# Recognition of a Bifidobacterium toxin by a nanobody

The target was a toxin from Bifidobacterium, possibly a single domain of the full protein.

Target sequence: MPPYVLDPSPILCHNITVNIFPSALKHGIEPDDAMYVVEHPLRDLVLREDPLKVLYLGISPDGLPLEVVVADTSRGPALIHAMRMRTQYVKLLEGGRQWT

Starting nanobody sequence: EVQLVESGGGVVQPGGSLRLSCAASGFTDDSAVMYWYRQAAGIERELIAAINVFGYTYYVDSVKGRFTISRDNSENTMYLQMNSLRAEDTGLYYCARTEPLSGGVSIFLRSHLSWGQGTLVTVSS

In silico complex, binder last:
């Protein structure tokens, strides 16, 4: 992995450093906004247990509905995905029953 | 430790209004999202509205246009104004927020919100 692709700088979240992968930047979501959703989700869903990967659904500070994925990696937790919440997940939040 | 206390529940007729309050104490993190959930008998607790510290809101479709969430950060209080109430709005209403993480806790430990005890809303003729 070229070290060059590790910019931008990691984000401090509850005194825990979170690495920012280039994949999290693809859709133009500011990492700070994505991490706000990780800290204050409307919903979280475990996508995988080993290695741990969690999907967070929530509202950004600017009111934008986001889907965000954080994965546990050998170098600590990493923000790997962030984008405007897709319709399938919006429907999940609006139902009385939660999808896995 | 965060403490949340709901109030304002009661019995109203269909079409009526109620205003719920949630007083929060025991925290210094002013970036938290605050939530209203409700639970009807025999149903899982469901999210109905949320508000971030900047005042941006989220509502489920079943309450949009009828319910208004607001917060007063200076009073650490959140409100839910409920208008045009219907029988299906009957249930226990809970206020919640995310627990602040502290020292050595994994960011992936998202197992819980801090919850109030709930306030009962009954809509009946």
């Amino acid at each position: 992995m070229p070290p060059y692709v590790l910019d931008p700088s990691p984000i401090l979240c509850h005194n825990i450093t979170v690495n920012i992968f280039p994949s999290a930047l693809k859709h133009g979501i500011e990492p700070d906004d994505a991490m706000y959703v990780v800290e204050h989700p409307l919903r979280d869903l475990v996508l995988r247990e080993d290695p741990l990967k969690v999907l967070y659904l929530g509202i950004s500070p600017d009111g934008l509905p986001l889907e965000v994925v954080v994965a546990d990696t050998s170098r600590g937790p990493a923000l790997i995905h962030a984008m405007r919440m897709r319709t399938q997940y919006v429907k999940l939040l609006e139902g009385g029953r939660q999808w896995t | 430790e965060v403490q949340l206390v709901e109030s304002g529940g009661g019995v109203v007729q269909p079409g009526g209004s109620l205003r719920l309050s949630c007083a929060a104490s025991g925290f210094t993190d002013d970036s938290a999202v605050m939530y209203w959930y409700r639970q009807a008998a025999g149903i899982e607790r469901e999210l109905i509205a949320a508000i971030n510290v900047f005042g941006y809101t989220y509502y489920v479709d079943s309450v949009k246009g009828r319910f208004t969430i607001s917060r007063d950060n200076s009073e650490n209080t959140m409100y839910l104004q409920m208008n045009s109430l219907r029988a299906e709005d009957t249930g226990l209403y809970y206020c919640a927020r995310t627990e602040p993480l502290s020292g050595g806790v994994s960011i992936f430990l998202r197992s819980h919100l801090s919850w109030g005890q709930g306030t009962l809303v009954t809509v009946s003729s």

The site combined the target's Y36–D44 segment, its S60–G63 turn and a largely hydrophobic patch around L52, V54 and V70. Numbering runs sequentially along each chain, without an antibody scheme.

All structures and binding effects described here were computed, not measured. Each candidate was made from the best nanobody so far, called the baseline, and compared with it.

## 1. S31H and Y58F

Predicted affinity rose sharply with S31H in CDR1 and Y58F in CDR2. H31 kept a backbone hydrogen bond to target Y36 but lost that to H40. F58 still lay against target L42 and also reached L93 and E94, while the nanobody's framework gained contact with target G96 and a backbone hydrogen bond to E94. Removing the hydroxyl may have suited the ring to its leucine neighbours, although neither change was tested alone. Both entered the baseline.

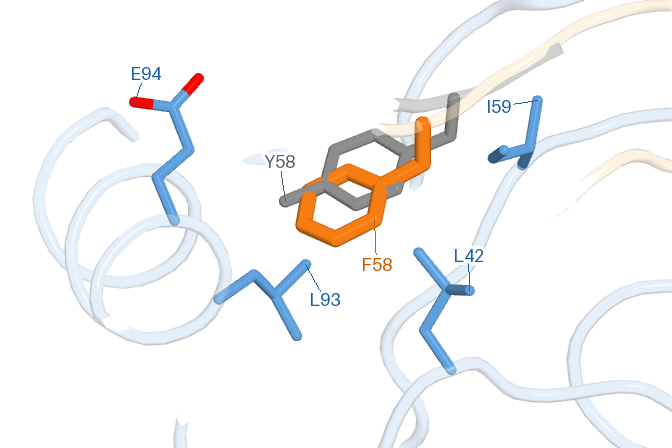
Y58F beside target L42, I59, L93 and E94, with the old side chain gray, the new one orange and target residues blue. These views use one predicted model apiece and draw its polar contacts as dashes; the text counts only contacts that most of the models share.

## 2. A32Y

A32Y, in CDR1, came out behind in the prediction. Alanine had only grazed target Y36 and H40, and tyrosine merely brushed H40. Elsewhere, binder N52 and I107 lost packing, suggesting that the bulky ring disturbed the loops without adding a useful contact.

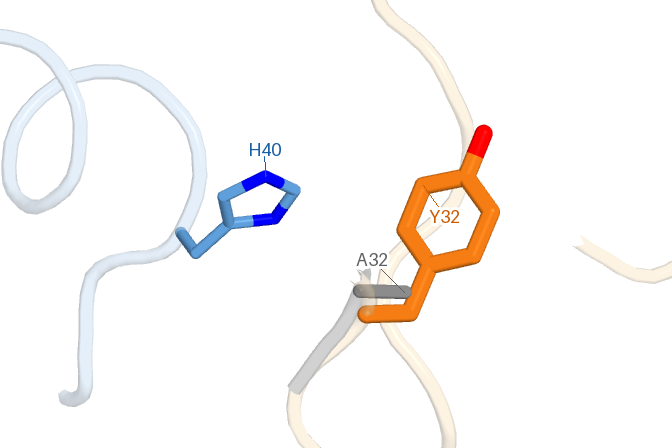
A32Y beside target H40.

## 3. V105A

The CDR3 change V105A was predicted to be tolerated, with no clear gain or loss. Valine had made marginal contact with target I16, so there was apparently little to lose. Alanine had no stable partner, though binder F108 gained a backbone hydrogen bond to target Y56. The baseline kept valine.

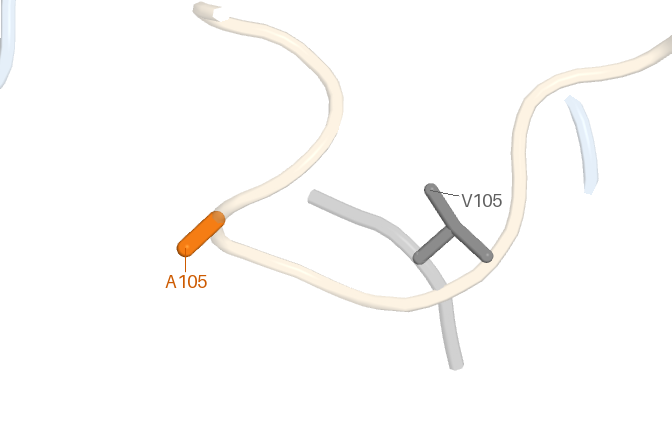
V105A with the old binder laid onto the new pose and no target residue near enough to draw.

## 4. N52D

Predicted binding was greatly reduced by N52D. This CDR2 asparagine had rested against target Y36 and hydrogen-bonded to the backbone of S60. Aspartate has a similar shape but replaces a hydrogen-bond donor with a charge that is costly to bury. That explanation remained tentative, because the variant could not be placed reliably.

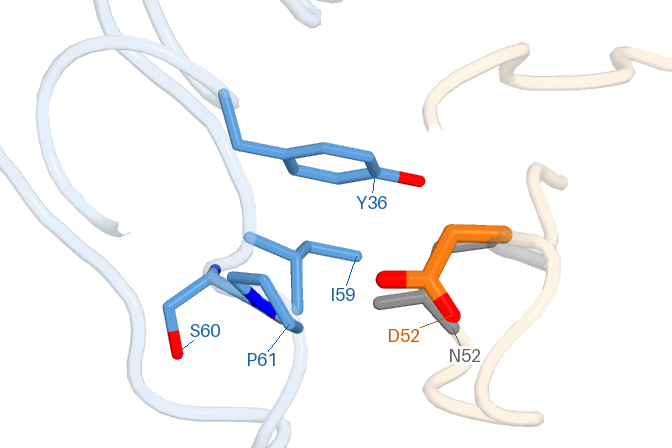
N52D laid onto the earlier pose, with target Y36, I59, S60 and P61.

## 5. F108N

F108N, in CDR3, was far inferior by the score. Phenylalanine had covered target L52, V54, V70, A71, D72 and P77, whereas asparagine scarcely reached L52. New contacts from binder L109 and R110 did not compensate. A small polar amide was probably a poor cover for this mostly nonpolar patch.

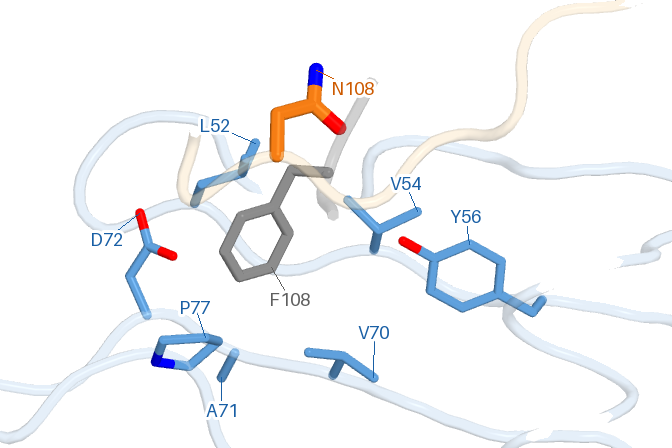
F108N with target L52, V54, Y56, V70, A71, D72 and P77.

## 6. F58Y and F108S

With F58Y and F108S together, predicted affinity fell steeply. The pair restored the hydroxyl near target L42, L93 and E94 and removed the ring from the target's V54–V70 patch. No dependable binding geometry emerged, but candidate 5 suggested that losing the ring could account for much of the decline.

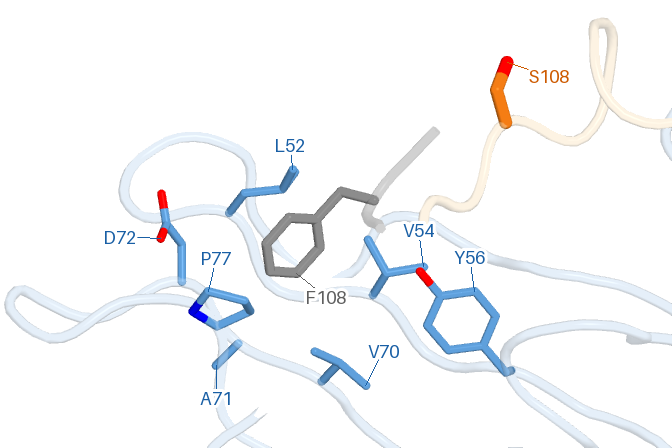
F108S laid onto the earlier pose, with target residues including L52, V54, V70 and P77.

## 7. Y56R and S111N

Combining Y56R in CDR2 with S111N in CDR3 was predicted to be severely damaging. The binder's tyrosine had lain across target P61, D62 and G63; arginine hydrogen-bonded to the D62 backbone but left P61. N111 engaged target P41 and D44 more closely than serine had. Lost ring-to-proline packing may have outweighed these gains, though the changes were not separated.

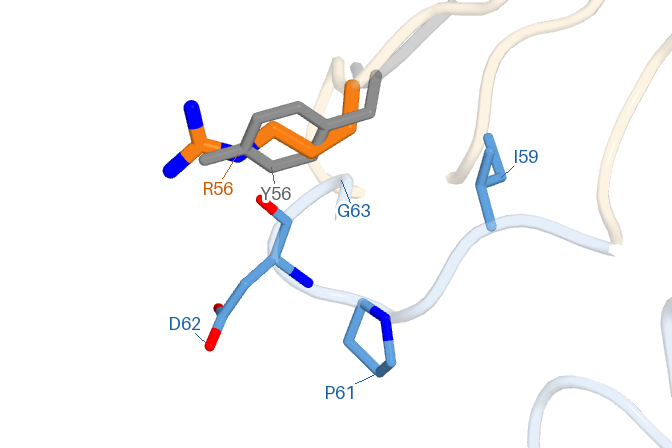
Y56R with target I59, P61, D62 and G63.

## 8. D29L and R110H

The candidate carrying D29L and R110H came out far behind in the prediction. D29, in CDR1, had only skirted target H14 and H40, while R110, in CDR3, had formed a salt bridge with target D44. Histidine, shorter and mostly neutral, would be unlikely to keep that bridge. The variant's placement was uncertain, however, and either change could have contributed.

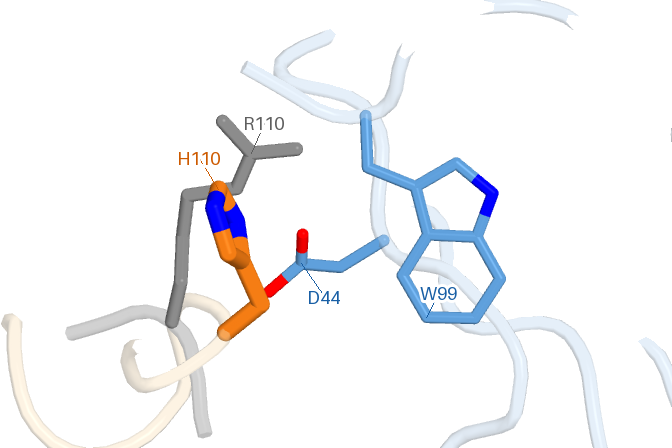
R110H with target D44 and W99.

## 9. T98M

Predicted affinity fell with T98M in CDR3. Threonine had both packed against and hydrogen-bonded to target H40. Methionine, lacking the hydroxyl, reached target P41 and W99 instead. Binder D29 picked up a hydrogen bond to target H40, but framework contacts with target E94 and G96 were lost. A short polar side chain appeared to fit better.

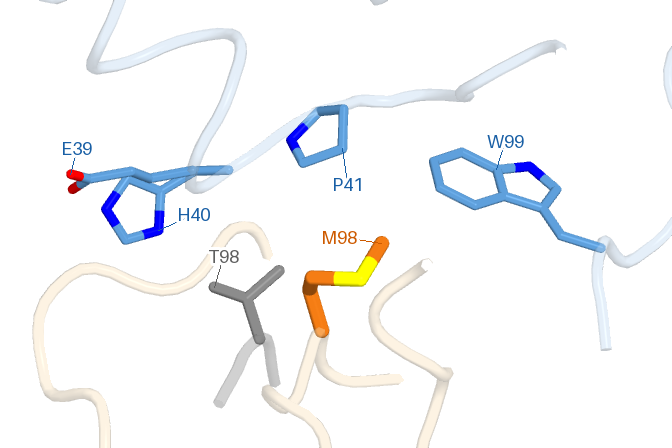
T98M with target E39, H40, P41 and W99.

## 10. T57N and S111R

T57N in CDR2, paired with S111R, was inferior by the score. Position 57 stayed at the fringe of target I59. R111 settled against target P41, replacing serine's glancing contacts with E39, P41 and D44. These contacts did not explain the decline.

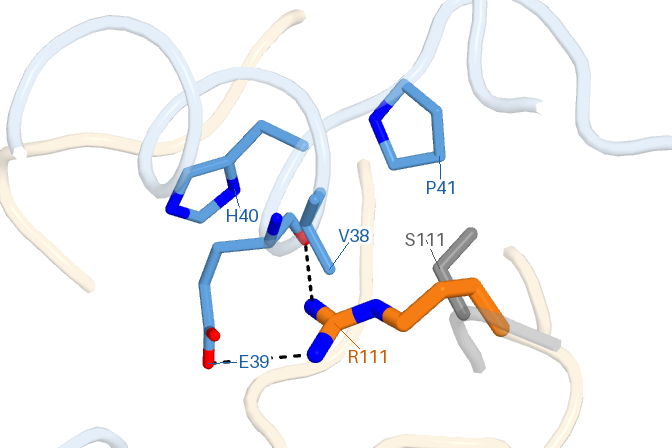
S111R with target V38, E39, H40 and P41.

## 11. Y35V and N52L

Together, Y35V and N52L greatly reduced predicted binding. In the baseline, CDR1's Y35 had hydrogen-bonded to the backbone of target P41 and leaned on L42, while binder N52 bonded to the backbone of target S60. Neither aliphatic replacement could supply such a bond, which may explain why no convincing complex was obtained.

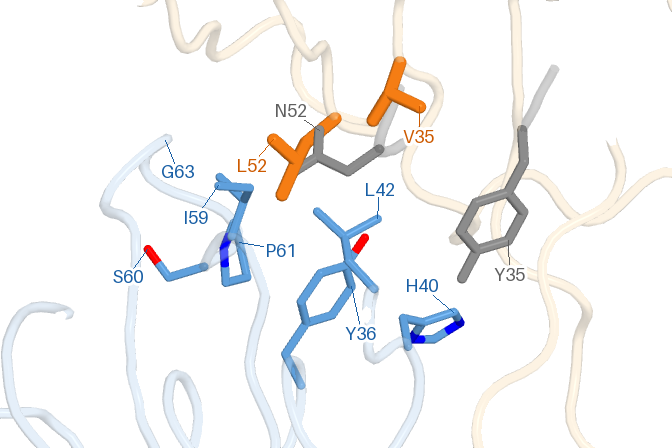
N52L and Y35V with target Y36, H40, L42, I59, S60, P61 and G63.

## 12. N52W

N52W was predicted to be highly damaging. The variant had no reliable pose, but an indole could plausibly crowd the space asparagine had occupied between target Y36 and S60. Taken with the aspartate and leucine variants, this suggested that both the size and the polarity of the amide mattered.

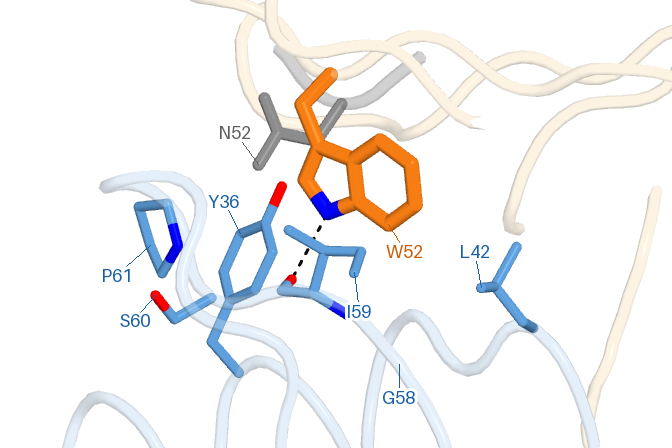
N52W with target Y36, L42, G58, I59, S60 and P61.

## 13. Y35W and L113N

A large fall in predicted affinity followed Y35W and L113N. Tryptophan preserved packing against target L42 but lost the hydrogen bond to the P41 backbone, and neighbouring contacts were rearranged. Position 113, in CDR3, had no persistent target contact before or after. Y35W was thus the likelier cause, though L113N might have altered the loop's shape.

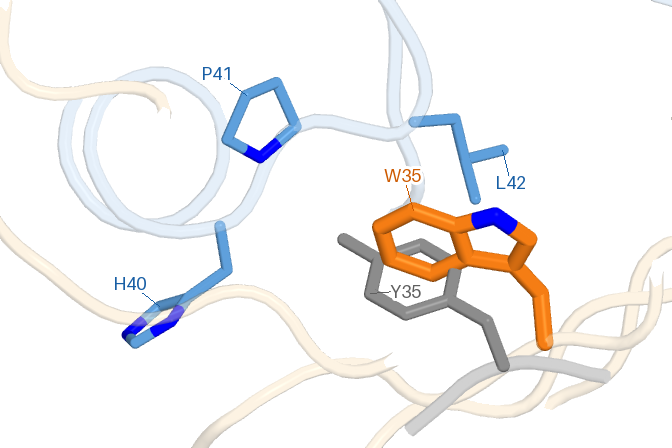
Y35W with target H40, P41 and L42.

## 14. L101P

Predicted binding was improved by L101P in CDR3. Proline packed against target H14, which leucine had only grazed. The loop also rearranged: binder F108 moved to target C13, I16, V18 and V38, while binder L109 covered target L52 and V70. Proline's restricted backbone may have favored a shape that engaged both hydrophobic patches. This candidate became the baseline.

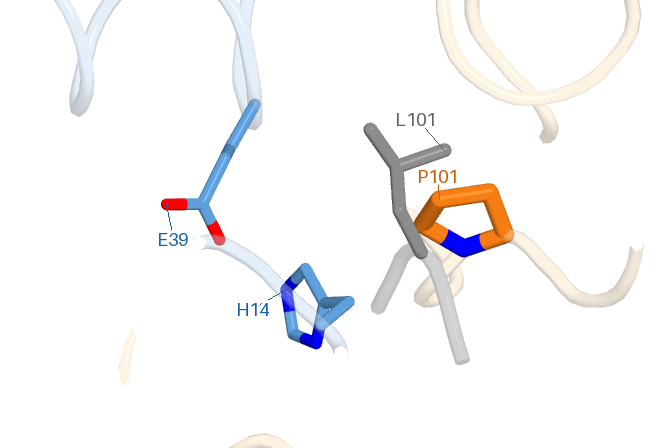
L101P with target H14 and E39.

## 15. L109W

L109W left predicted binding essentially unchanged. Tryptophan kept the backbone hydrogen bond to target Y56 but exchanged L52 and V70 for C13 and H14. Binder F108 shifted back toward target L52, so the side chains seemed to trade patches without net benefit. Leucine was retained.

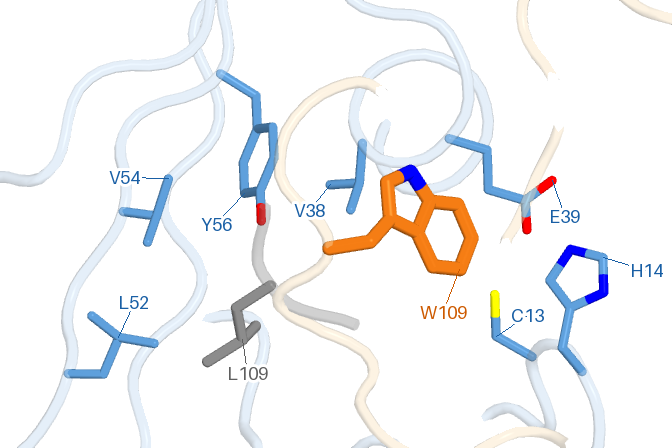
L109W with target C13, H14, V38, E39, L52, V54 and Y56.

## 16. A32S

The prediction put A32S behind the baseline. Like alanine, serine made only slight contact near target H40. Binder Y35 lost its packing against target L42, and binder F108 left target C13 and V18 for its earlier patch. As with A32Y, the effect appeared indirect, perhaps acting through loop shape.

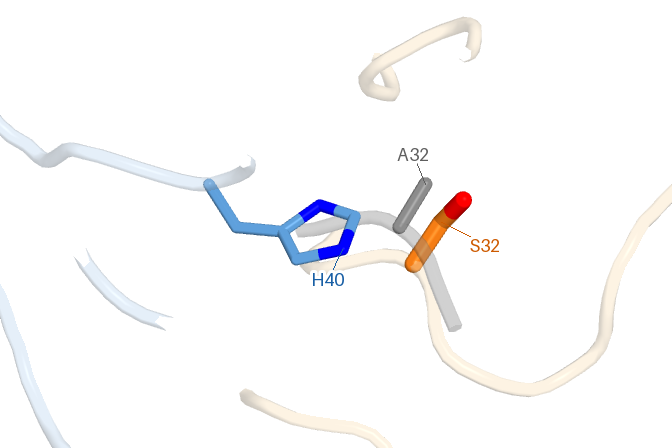
A32S beside target H40.

## 17. Y56D and F108L

Y56D with F108L was markedly inferior by the score. Aspartate contacted target I59 and hydrogen-bonded to the G63 backbone, but gave up P61 and D62. Leucine occupied the patch around target V54 instead of that around V18. Losing either aromatic surface could have been costly, as could placing a carboxylate near target D62.

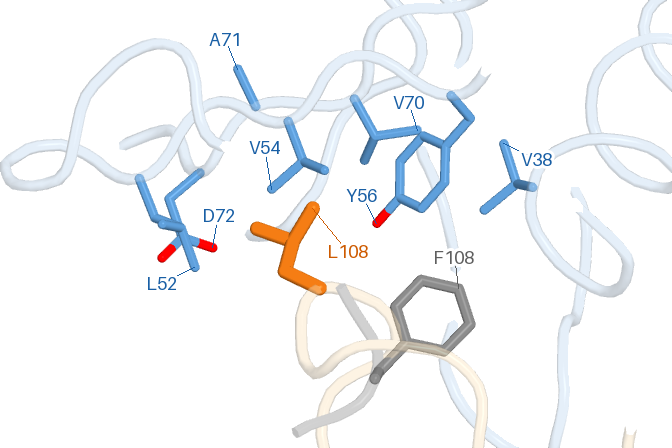
F108L with target V38, L52, V54, Y56, V70, A71 and D72.

## 18. Y56L and L109M

Predicted affinity dropped steeply with Y56L and L109M. The original side chains had covered the target's P61–G63 turn and its L52 and V70, respectively; their replacements could not be located with confidence. Because position 109 had tolerated tryptophan, loss of the binder's tyrosine was the more plausible cause, though unproven.

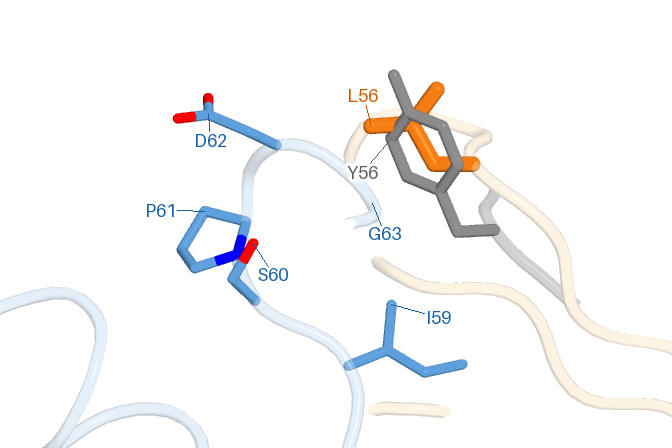
Y56L with target I59, S60, P61, D62 and G63.

## 19. S111Y

S111Y reduced predicted binding. In this baseline, serine lay against target P41 and held D44 through backbone and side-chain hydrogen bonds. Tyrosine touched the same residues without those bonds, probably because its hydroxyl sat too far from the main chain.

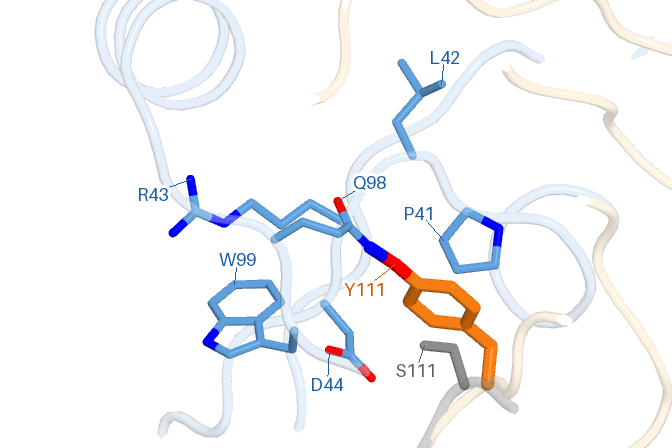
S111Y with target P41, L42, R43, D44, Q98 and W99.

## The resulting design and the target's preferences

The best design was candidate 14, carrying S31H, Y58F and L101P. It came out far ahead of the start in the prediction, and its interface was modelled with moderate confidence.

Final sequence: EVQLVESGGGVVQPGGSLRLSCAASGFTDDHAVMYWYRQAAGIERELIAAINVFGYTFYVDSVKGRFTISRDNSENTMYLQMNSLRAEDTGLYYCARTEPPSGGVSIFLRSHLSWGQGTLVTVSS

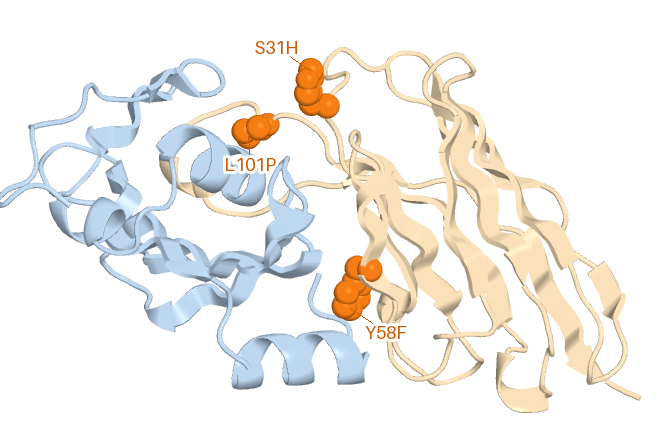
The final complex, with the target pale blue, the binder pale orange and side chains that differ from the start as orange spheres.

The predictions favored closely fitted polar groups on the binder: tyrosine at 35 for the backbone of target P41, asparagine at 52 for the backbone of target S60, threonine at 98 for target H40 and serine at 111 for target D44.

Around these, they favored rings and nonpolar surface. In CDR3, this meant proline at 101, phenylalanine at 108 and a large hydrophobic residue at 109 to cover the target's patches around C13 and L52. Tyrosine at 56 over target P61, phenylalanine at 58 beside target L42 and L93, and histidine at 31 were also preferred, though only on the evidence of paired changes.

The predictions argued against enlarging binder A32, replacing binder N52, putting a small polar residue at 108, or trading a fitted hydrogen bond for extra bulk.